The target is an M48 family metallopeptidase from Gammaproteobacteria.

Target sequence: MLKHHIKPSELARLDVGKTLRHIYKFWLTQFIQNRQAFWQEKVGKSANSITPYTMKTRWGSCSTQAKTIRLSVWLAQFPPDCADYVLVHELCHLIEPNHSARFWAQVARVMPDYQLWHQQLKFGEL

Starting nanobody, numbered sequentially along its chain: QVQLVESGGGLVQAGGSLRLSCAASGRTSGITVMGWFRQAPGKEREIVGAIVGFIDYTYYADSVRGRVTISRDYAQNTVYLQMNSLKPEDTAVYYCAARRFSPGRDGLGEDEFDYWGQGTQVTVSS

Backbone model:
Amino acid sequence: MLKHHIKPSELARLDVGKTLRHIYKFWLTQFIQNRQAFWQEKVGKSANSITPYTMKTRWGSCSTQAKTIRLSVWLAQFPPDCADYVLVHELCHLIEPNHSARFWAQVARVMPDYQLWHQQLKFGEL
Amino acid sequence: QVQLVESGGGLVQAGGSLRLSCAASGRTSGITVMGWFRQAPGKEREIVGAIVGFIDYTYYADSVRGRVTISRDYAQNTVYLQMNSLKPEDTAVYYCAARRFSPGRDGLGEDEFDYWGQGTQVTVSS
Repeated sequence: MLKHHIKPSELARLDVGKTLRHIYKFWLTQFIQNRQAFWQEKVGKSANSITPYTMKTRWGSCSTQAKTIRLSVWLAQFPPDCADYVLVHELCHLIEPNHSARFWAQVARVMPDYQLWHQQLKFGEL
Repeated sequence: QVQLVESGGGLVQAGGSLRLSCAASGRTSGITVMGWFRQAPGKEREIVGAIVGFIDYTYYADSVRGRVTISRDYAQNTVYLQMNSLKPEDTAVYYCAARRFSPGRDGLGEDEFDYWGQGTQVTVSS
């Protein structure tokens, strides 16, 4: 993309960008509501809260002490299986806090095909 | 690494319809937004509409709202623009555009898109 000035058409598009951010958050909120119970049962652990969040460098996070999970609203742009994977990943931190061999064994136990979705998220840059 | 090839342009009488196609090939993993832009002679290139990945959200510019529909075939990596009730002012070169995911890019301005097709001419006669 060559140099770019702020044009009238671009000012109108700033409102569209804000709308898209709200759509992503709305979608992820619905995703959490629809999928939380299912994955918590499969993992065998429950979080005290799972919330959408705008994250700079990660797809999700887990506070193991507070048992709280955040999921990036940007997941709304990817296949829903990617959001499923990130949710499983963060729930598995309630079993194994670190990315040890035991942690990945838990992820694979719950979602044997997780690497398909993990690889798609590697093309999303954070 | 992504090629976009438009097809379906041509000459049509006012009131008629056209369906444009855009086939994406190459490294398409991580392409999360596809859109259609158009440029009439002597004017800025402007968005017609866009489709956001897998959440089924579509955006349409006011000038075409109600007259166009964007759809996507995920298996074929193809996006479509169905245009109805065409007017002479719809005469333009129509471009397909795609965006690879990048955190914080959530607008639909021309500078938010990384890949562009060469364009297809649509001419609407009175």

All structures and binding effects described here are computed, not measured.

## Variant 1: L108D

The edit L108D, in the binder's CDR3, is strongly disfavored by the calculation. In the starting design, Leu108 lies against the target's Val16 and Leu20. With aspartate there, no reliable model of the complex emerges. A likely reason is that a carboxylate gives up water on approaching these aliphatic side chains and gains no polar partner in return. The starting design remains the running best.

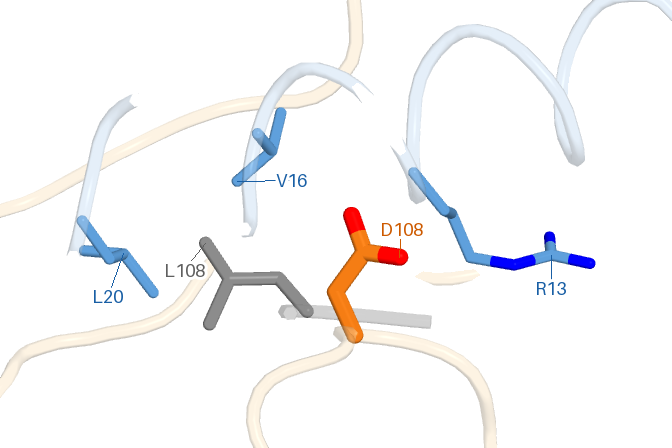
L108D near target Arg13, Val16 and Leu20, with the old side chain in gray, the new one in orange and target residues in blue. Dashes in these pictures mark polar contacts in a single prediction; the text follows the consensus of the predictions, so the two can differ.

## Variant 2: F54V

Predicted affinity is lower with F54V, in CDR2, and the edit is dropped. The binder's Phe54 rests on Phe78 and Pro79 in a target loop. Valine retains the proline contact but loses Phe78, which suggests that a short hydrophobic side chain cannot span this surface.

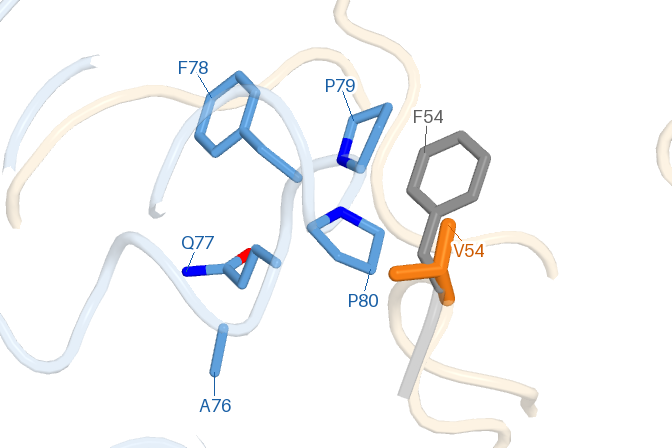
F54V beside the target segment from Ala76 to Pro80.

## Variant 3: R99A

The calculation disfavors R99A, in CDR3. The binder's Arg99 only grazes target Gln77, and alanine makes no lasting contact. So small a loss hardly explains the result, although the arginine may help to shape its own loop. Arg99 stays.

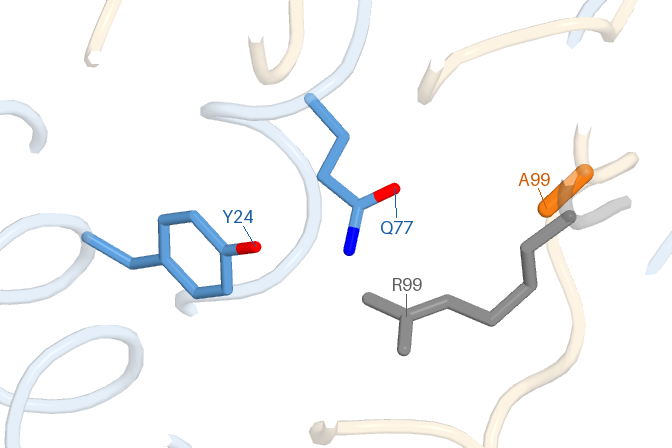
R99A with target Tyr24 and Gln77.

## Variant 4: Y57S and F101V

Together, Y57S in CDR2 and F101V in CDR3 give a much lower predicted affinity. In the running best, Tyr57 covers the target's Leu20 and Ile23, while Phe101 sits among its Trp59, Trp74, Gln77 and Phe78. Without these rings, the binder cannot be placed with confidence. Lost nonpolar packing is a plausible cause, but the effect cannot be divided between the edits. Neither is kept.

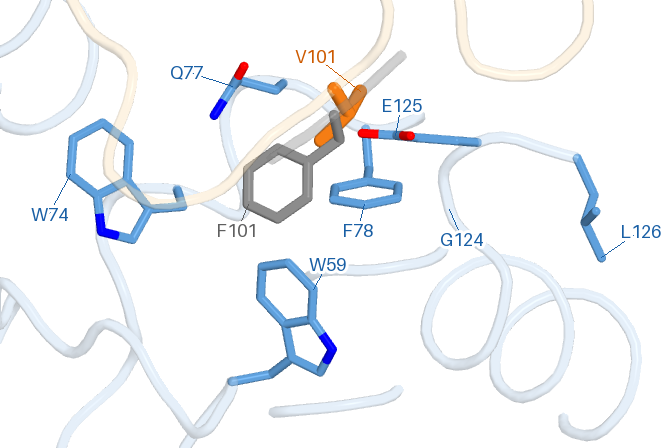
F101V among target residues including Trp59, Trp74, Gln77 and Phe78.

## Variant 5: F54M

F54M is disfavored by the calculation and is set aside. Methionine at this CDR2 position preserves the contacts with target Phe78 and Pro79 and also reaches Pro80, so lost neighbors do not explain the outcome. Taken with the valine variant, it suggests that a flat, rigid ring suits this surface better than either aliphatic replacement.

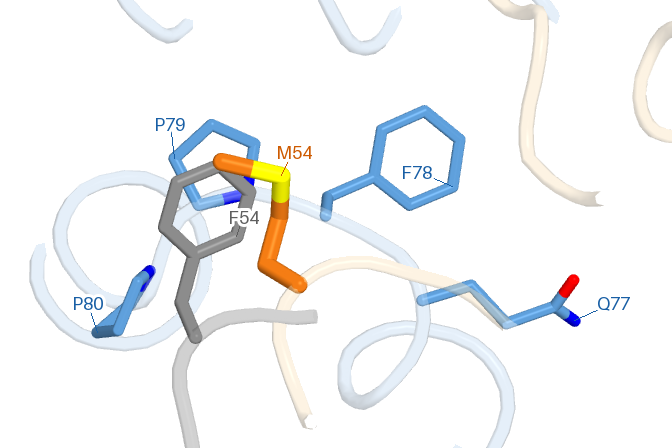
F54M alongside target Gln77, Phe78, Pro79 and Pro80.

## Variant 6: I55D

With I55D, in CDR2, predicted affinity is far lower. The binder's Ile55 nestles against Tyr24, Trp27 and Ala76, all on target helices. The aspartate variant yields no dependable bound arrangement. As at position 108, the probable cost is a charge placed against a largely nonpolar surface. Isoleucine is retained.

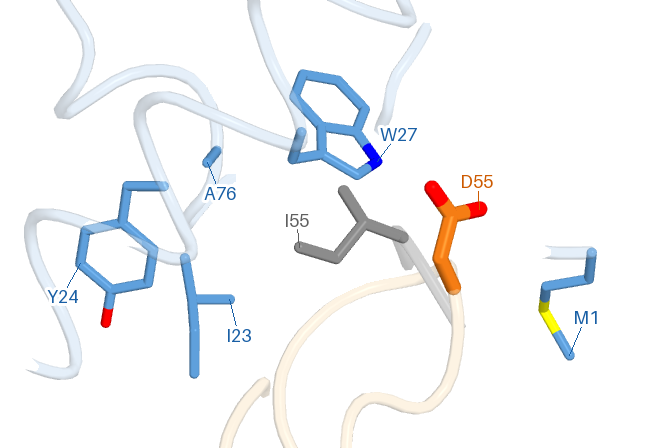
I55D with target residues including Tyr24, Trp27 and Ala76.

## Variant 7: R27N

R27N, in CDR1, leaves predicted affinity essentially unchanged. Neither arginine nor asparagine at this binder position holds a steady contact with the target, which fits the neutral result. Elsewhere, the binder's Phe101 picks up target Phe123 without evident benefit. The starting design is still the running best.

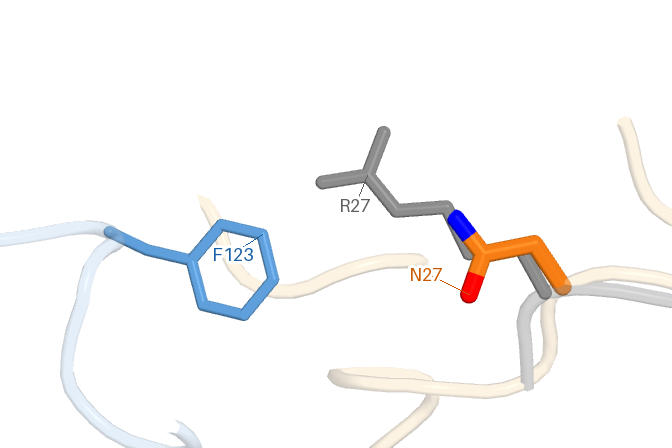
R27N shown with target Phe123.

## Variant 8: T32V and E110A

The pair T32V, in CDR1, and E110A, in CDR3, is favored by the calculation. The binder's Thr32 touches target Gln77 and Phe78 and forms a hydrogen bond with the glutamine. Valine, similar in shape but with a methyl in place of the hydroxyl, keeps the packing and gives up the bond. Binder position 110 has no steady target contact before or after. A more nonpolar surface beside Phe78 may help, as may an indirect effect of removing the glutamate, but neither edit is tested alone. Both enter the running best.

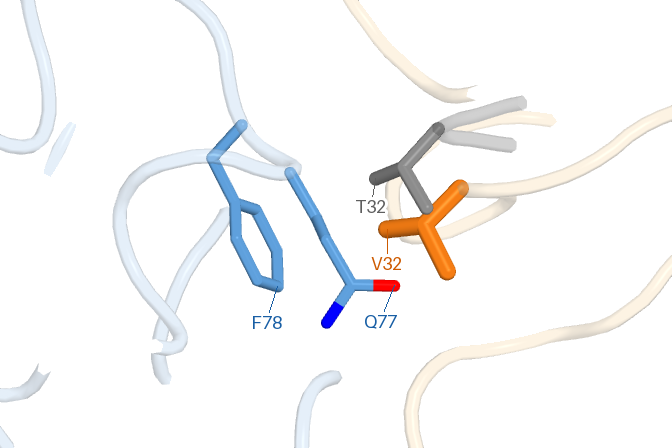
T32V next to target Gln77 and Phe78.

## Variant 9: L108D

Applied to the updated running best, L108D gives a much lower predicted affinity and is discarded. Here the binder's Leu108 leans on target Val16, which aspartate scarcely reaches. The same outcome in two backgrounds strengthens the inference that this site calls for a nonpolar side chain.

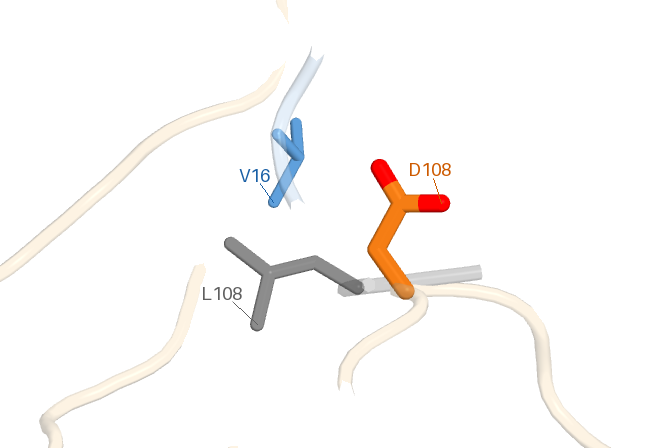
L108D beside target Val16.

## Variant 10: V32H and T58H

The combination of V32H in CDR1 and T58H in CDR2 is disfavored by the calculation. The binder's His32 forms a hydrogen bond to the backbone of target Gln77 but loses valine's contact with Phe78. Binder position 58 has no stable contact in either form.

The whole binder also shifts. Its Val52 and Pro103 meet target Leu20 and Trp74, respectively, its Asp106 makes a backbone hydrogen bond with Leu20, and its Leu108 leaves target Val16. The new interactions may fail to repay the lost packing, though the share of each edit is unknown. Neither is carried forward.

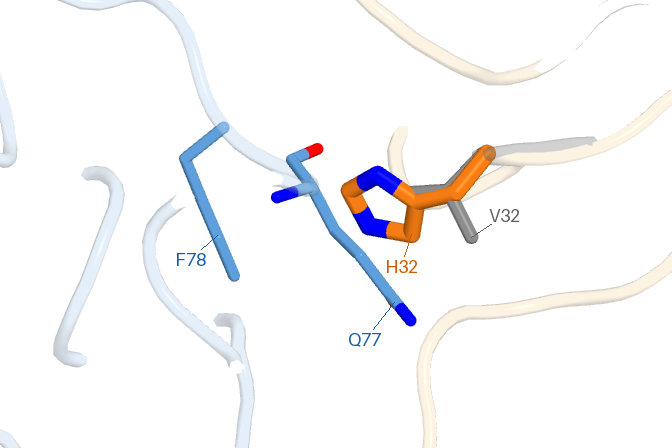
V32H near target Gln77 and Phe78, with the old binder laid onto the new pose.

## Variant 11: P103F

Predicted affinity is higher with P103F, in CDR3, which joins the running best. Proline touches only the target's terminal Leu126. Phenylalanine instead lies along the target loop of Lys56, Thr57, Arg58 and Trp59, and reaches Trp74 and Gly124. The ring probably fills space that proline leaves empty, since tryptophan rings and the aliphatic stems of lysine and arginine all offer suitable surfaces.

Neighboring contacts adjust too. The binder's Arg100 and Phe101 gain target Phe123, Phe101 releases Gly124, and the binder's Leu108 regains target Leu20.

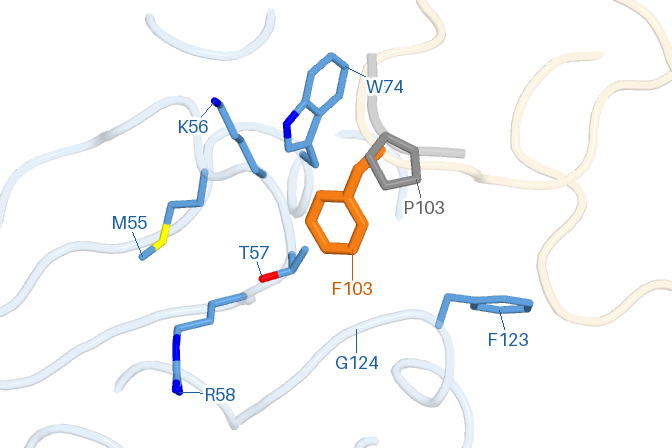
P103F with target Met55 to Arg58, Trp74, Phe123 and Gly124.

## Variant 12: Y57R

The calculation is roughly indifferent to Y57R, in CDR2. Tyrosine contacts target Leu20 and Ile23, whereas arginine keeps only Ile23. The binder settles differently, bringing its Val33 and the backbone of its Asp106 to Leu20, and its Val52 to target Gln77. Meanwhile, its Ile55, Arg100 and Asp106 lose target Tyr24, Phe123 and Gly17, respectively. Gains and losses appear to balance, and the running best keeps tyrosine.

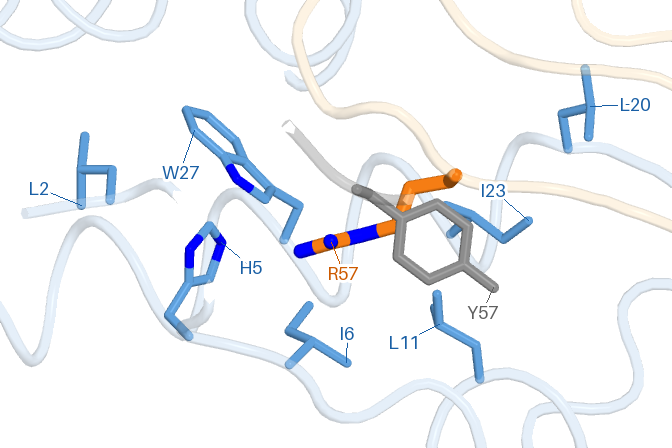
Y57R among target residues including Leu11, Leu20, Ile23 and Trp27.

## Variant 13: F101G

F101G lowers predicted affinity and is not adopted. The CDR3 phenylalanine occupies a largely aromatic site formed by target Trp59, Trp74, Gln77, Phe78 and Phe123. Glycine merely brushes Gln77, Phe78 and Phe123. The binder's Ser102 gains a backbone hydrogen bond to Gln77, but its Phe103 and Asp106 both lose Trp74. The ring at 101 thus seems to position its neighbors as well as fill its own site.

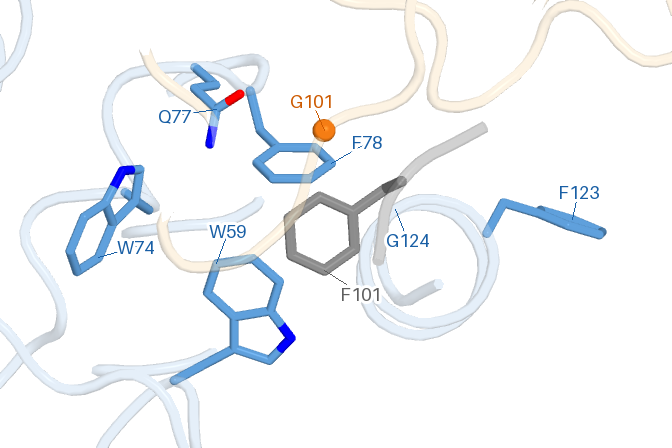
F101G amid target Trp59, Trp74, Gln77, Phe78, Phe123 and Gly124.

## Variant 14: F101W and R105K

Made together in CDR3, F101W and R105K are strongly disfavored by the calculation. Tryptophan meets the same target residues as phenylalanine, and lysine loses only the arginine's glancing contact with target Trp74. These contacts do not account for so large a drop. The bulkier indole may fit poorly, or the binder's Arg105 may support the loop, but the variant cannot separate these possibilities. Both edits are dropped.

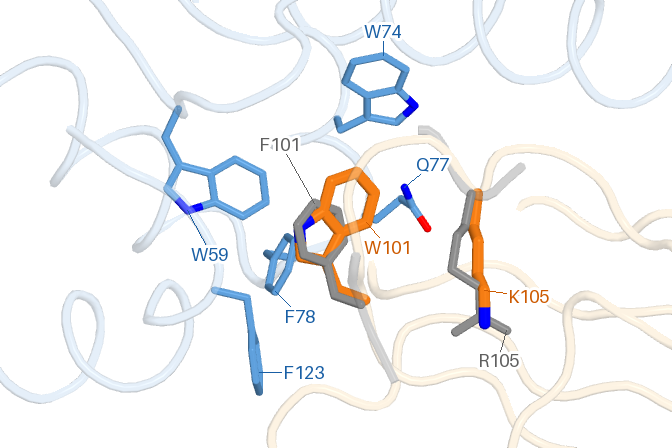
F101W and R105K with target Trp59, Trp74, Gln77, Phe78 and Phe123.

## Variant 15: D106Q

With D106Q, in CDR3, predicted affinity is lower. Both side chains contact target Gly17, Arg21 and Trp74, but aspartate forms a salt bridge with Arg21 where glutamine offers a neutral hydrogen bond. Because the neighbors are unchanged, the loss of charge pairing is the likely cause. The running best retains Asp106.

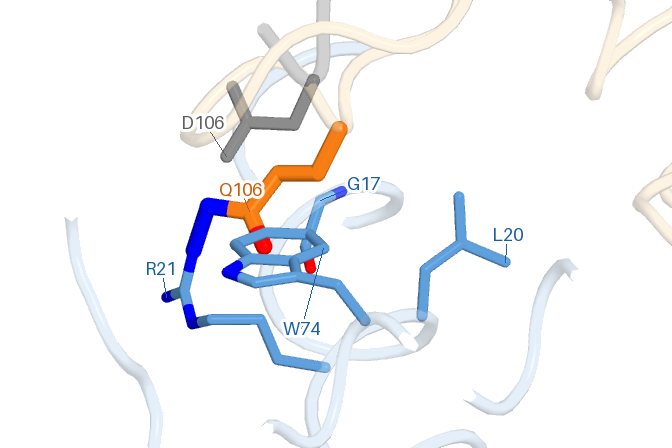
D106Q near target Gly17, Leu20, Arg21 and Trp74.

## Variant 16: F103V

The calculation strongly disfavors F103V. Valine touches target Lys56 and Leu126, giving up the ring's contacts with Thr57, Arg58, Trp59, Trp74 and Gly124. The binder's Arg100 and Phe101 also lose target Phe123, with Phe101 now meeting Gly124 and Leu126. Valine appears too small to fill this site, and phenylalanine stays.

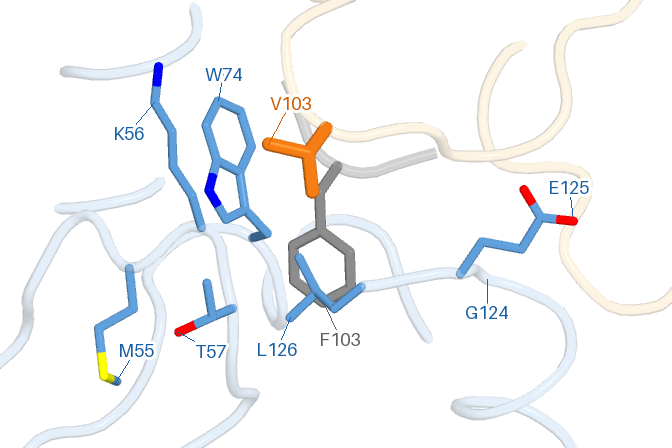
F103V with target residues including Lys56, Thr57, Trp74 and Leu126.

## Variant 17: F103I

Predicted affinity is far lower with F103I, so the running best is unchanged. Of the ring's target partners, isoleucine keeps only Lys56 and Trp74. The binder moves: its Phe101 exchanges target Phe123 for Gly124 and Glu125, its Arg100 also leaves Phe123, and its Asp106 loses packing against target Arg21. Together with valine, this suggests that hydrophobicity is not enough at position 103 without the reach and flat face of a ring.

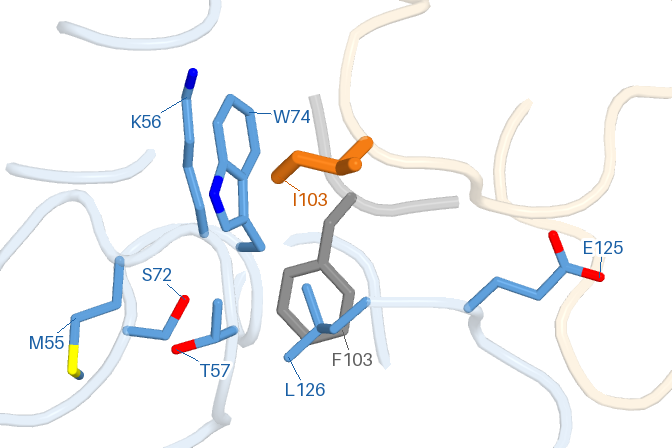
F103I with target residues including Lys56, Thr57, Ser72 and Trp74.

## Variant 18: S29F

S29F, in CDR1, is favored by the calculation and enters the running best. Serine makes only marginal contact with target Phe123, whereas phenylalanine lies against Gln120, Lys122 and Phe123. The ring probably helps by burying additional surface there. Elsewhere, the binder's Asp106 gains packing and a backbone hydrogen bond with target Leu20 while leaving Gly17, and its Ile55 and Arg100 lose target Tyr24 and Phe123, respectively.

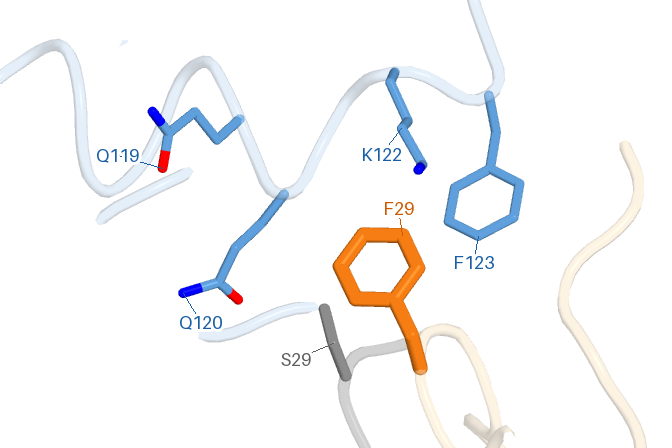
S29F beside target Gln119, Gln120, Lys122 and Phe123.

## The resulting design

The best design overall carries S29F, T32V, P103F and E110A. Its predicted affinity is much higher than that of the starting nanobody, and its interface is modelled with confidence.

Final sequence: QVQLVESGGGLVQAGGSLRLSCAASGRTFGIVVMGWFRQAPGKEREIVGAIVGFIDYTYYADSVRGRVTISRDYAQNTVYLQMNSLKPEDTAVYYCAARRFSFGRDGLGADEFDYWGQGTQVTVSS

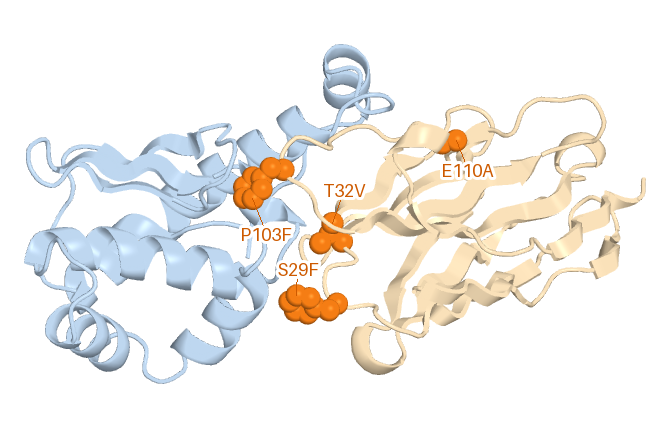
The whole final complex, with the target in pale blue, the binder in pale orange and side chains that differ from the start as orange spheres.

## What the target asks of a binder

The predictions favor aromatic packing from CDR3. Phenylalanine at binder position 101 occupies the site around target Trp59, Trp74, Phe78 and Phe123, and another at 103 follows the target loop from Lys56 to Trp59. Phenylalanine is also preferred at binder position 54, against target Phe78 and Pro79, and at 29, against target Gln120, Lys122 and Phe123.

Around these rings, the calculation favors aliphatic side chains on nonpolar patches, with binder Ile55 on target Trp27 and Ala76, and binder Leu108 by target Val16 or Leu20. Valine at binder position 32 suits target Gln77 and Phe78, though its benefit is seen only together with E110A. Aspartate is preferred to glutamine at 106, opposite target Arg21. Binder positions 27 and 57 are more permissive, accepting asparagine and arginine, respectively.

The predictions argue most strongly against aspartate at 55 or 108, branched aliphatic residues at 103, and the pairs Y57S with F101V and F101W with R105K. They also disfavor removing the ring at 54 or 101, combining V32H with T58H, and trimming the binder's Arg99 to alanine, even though that arginine hardly meets the target.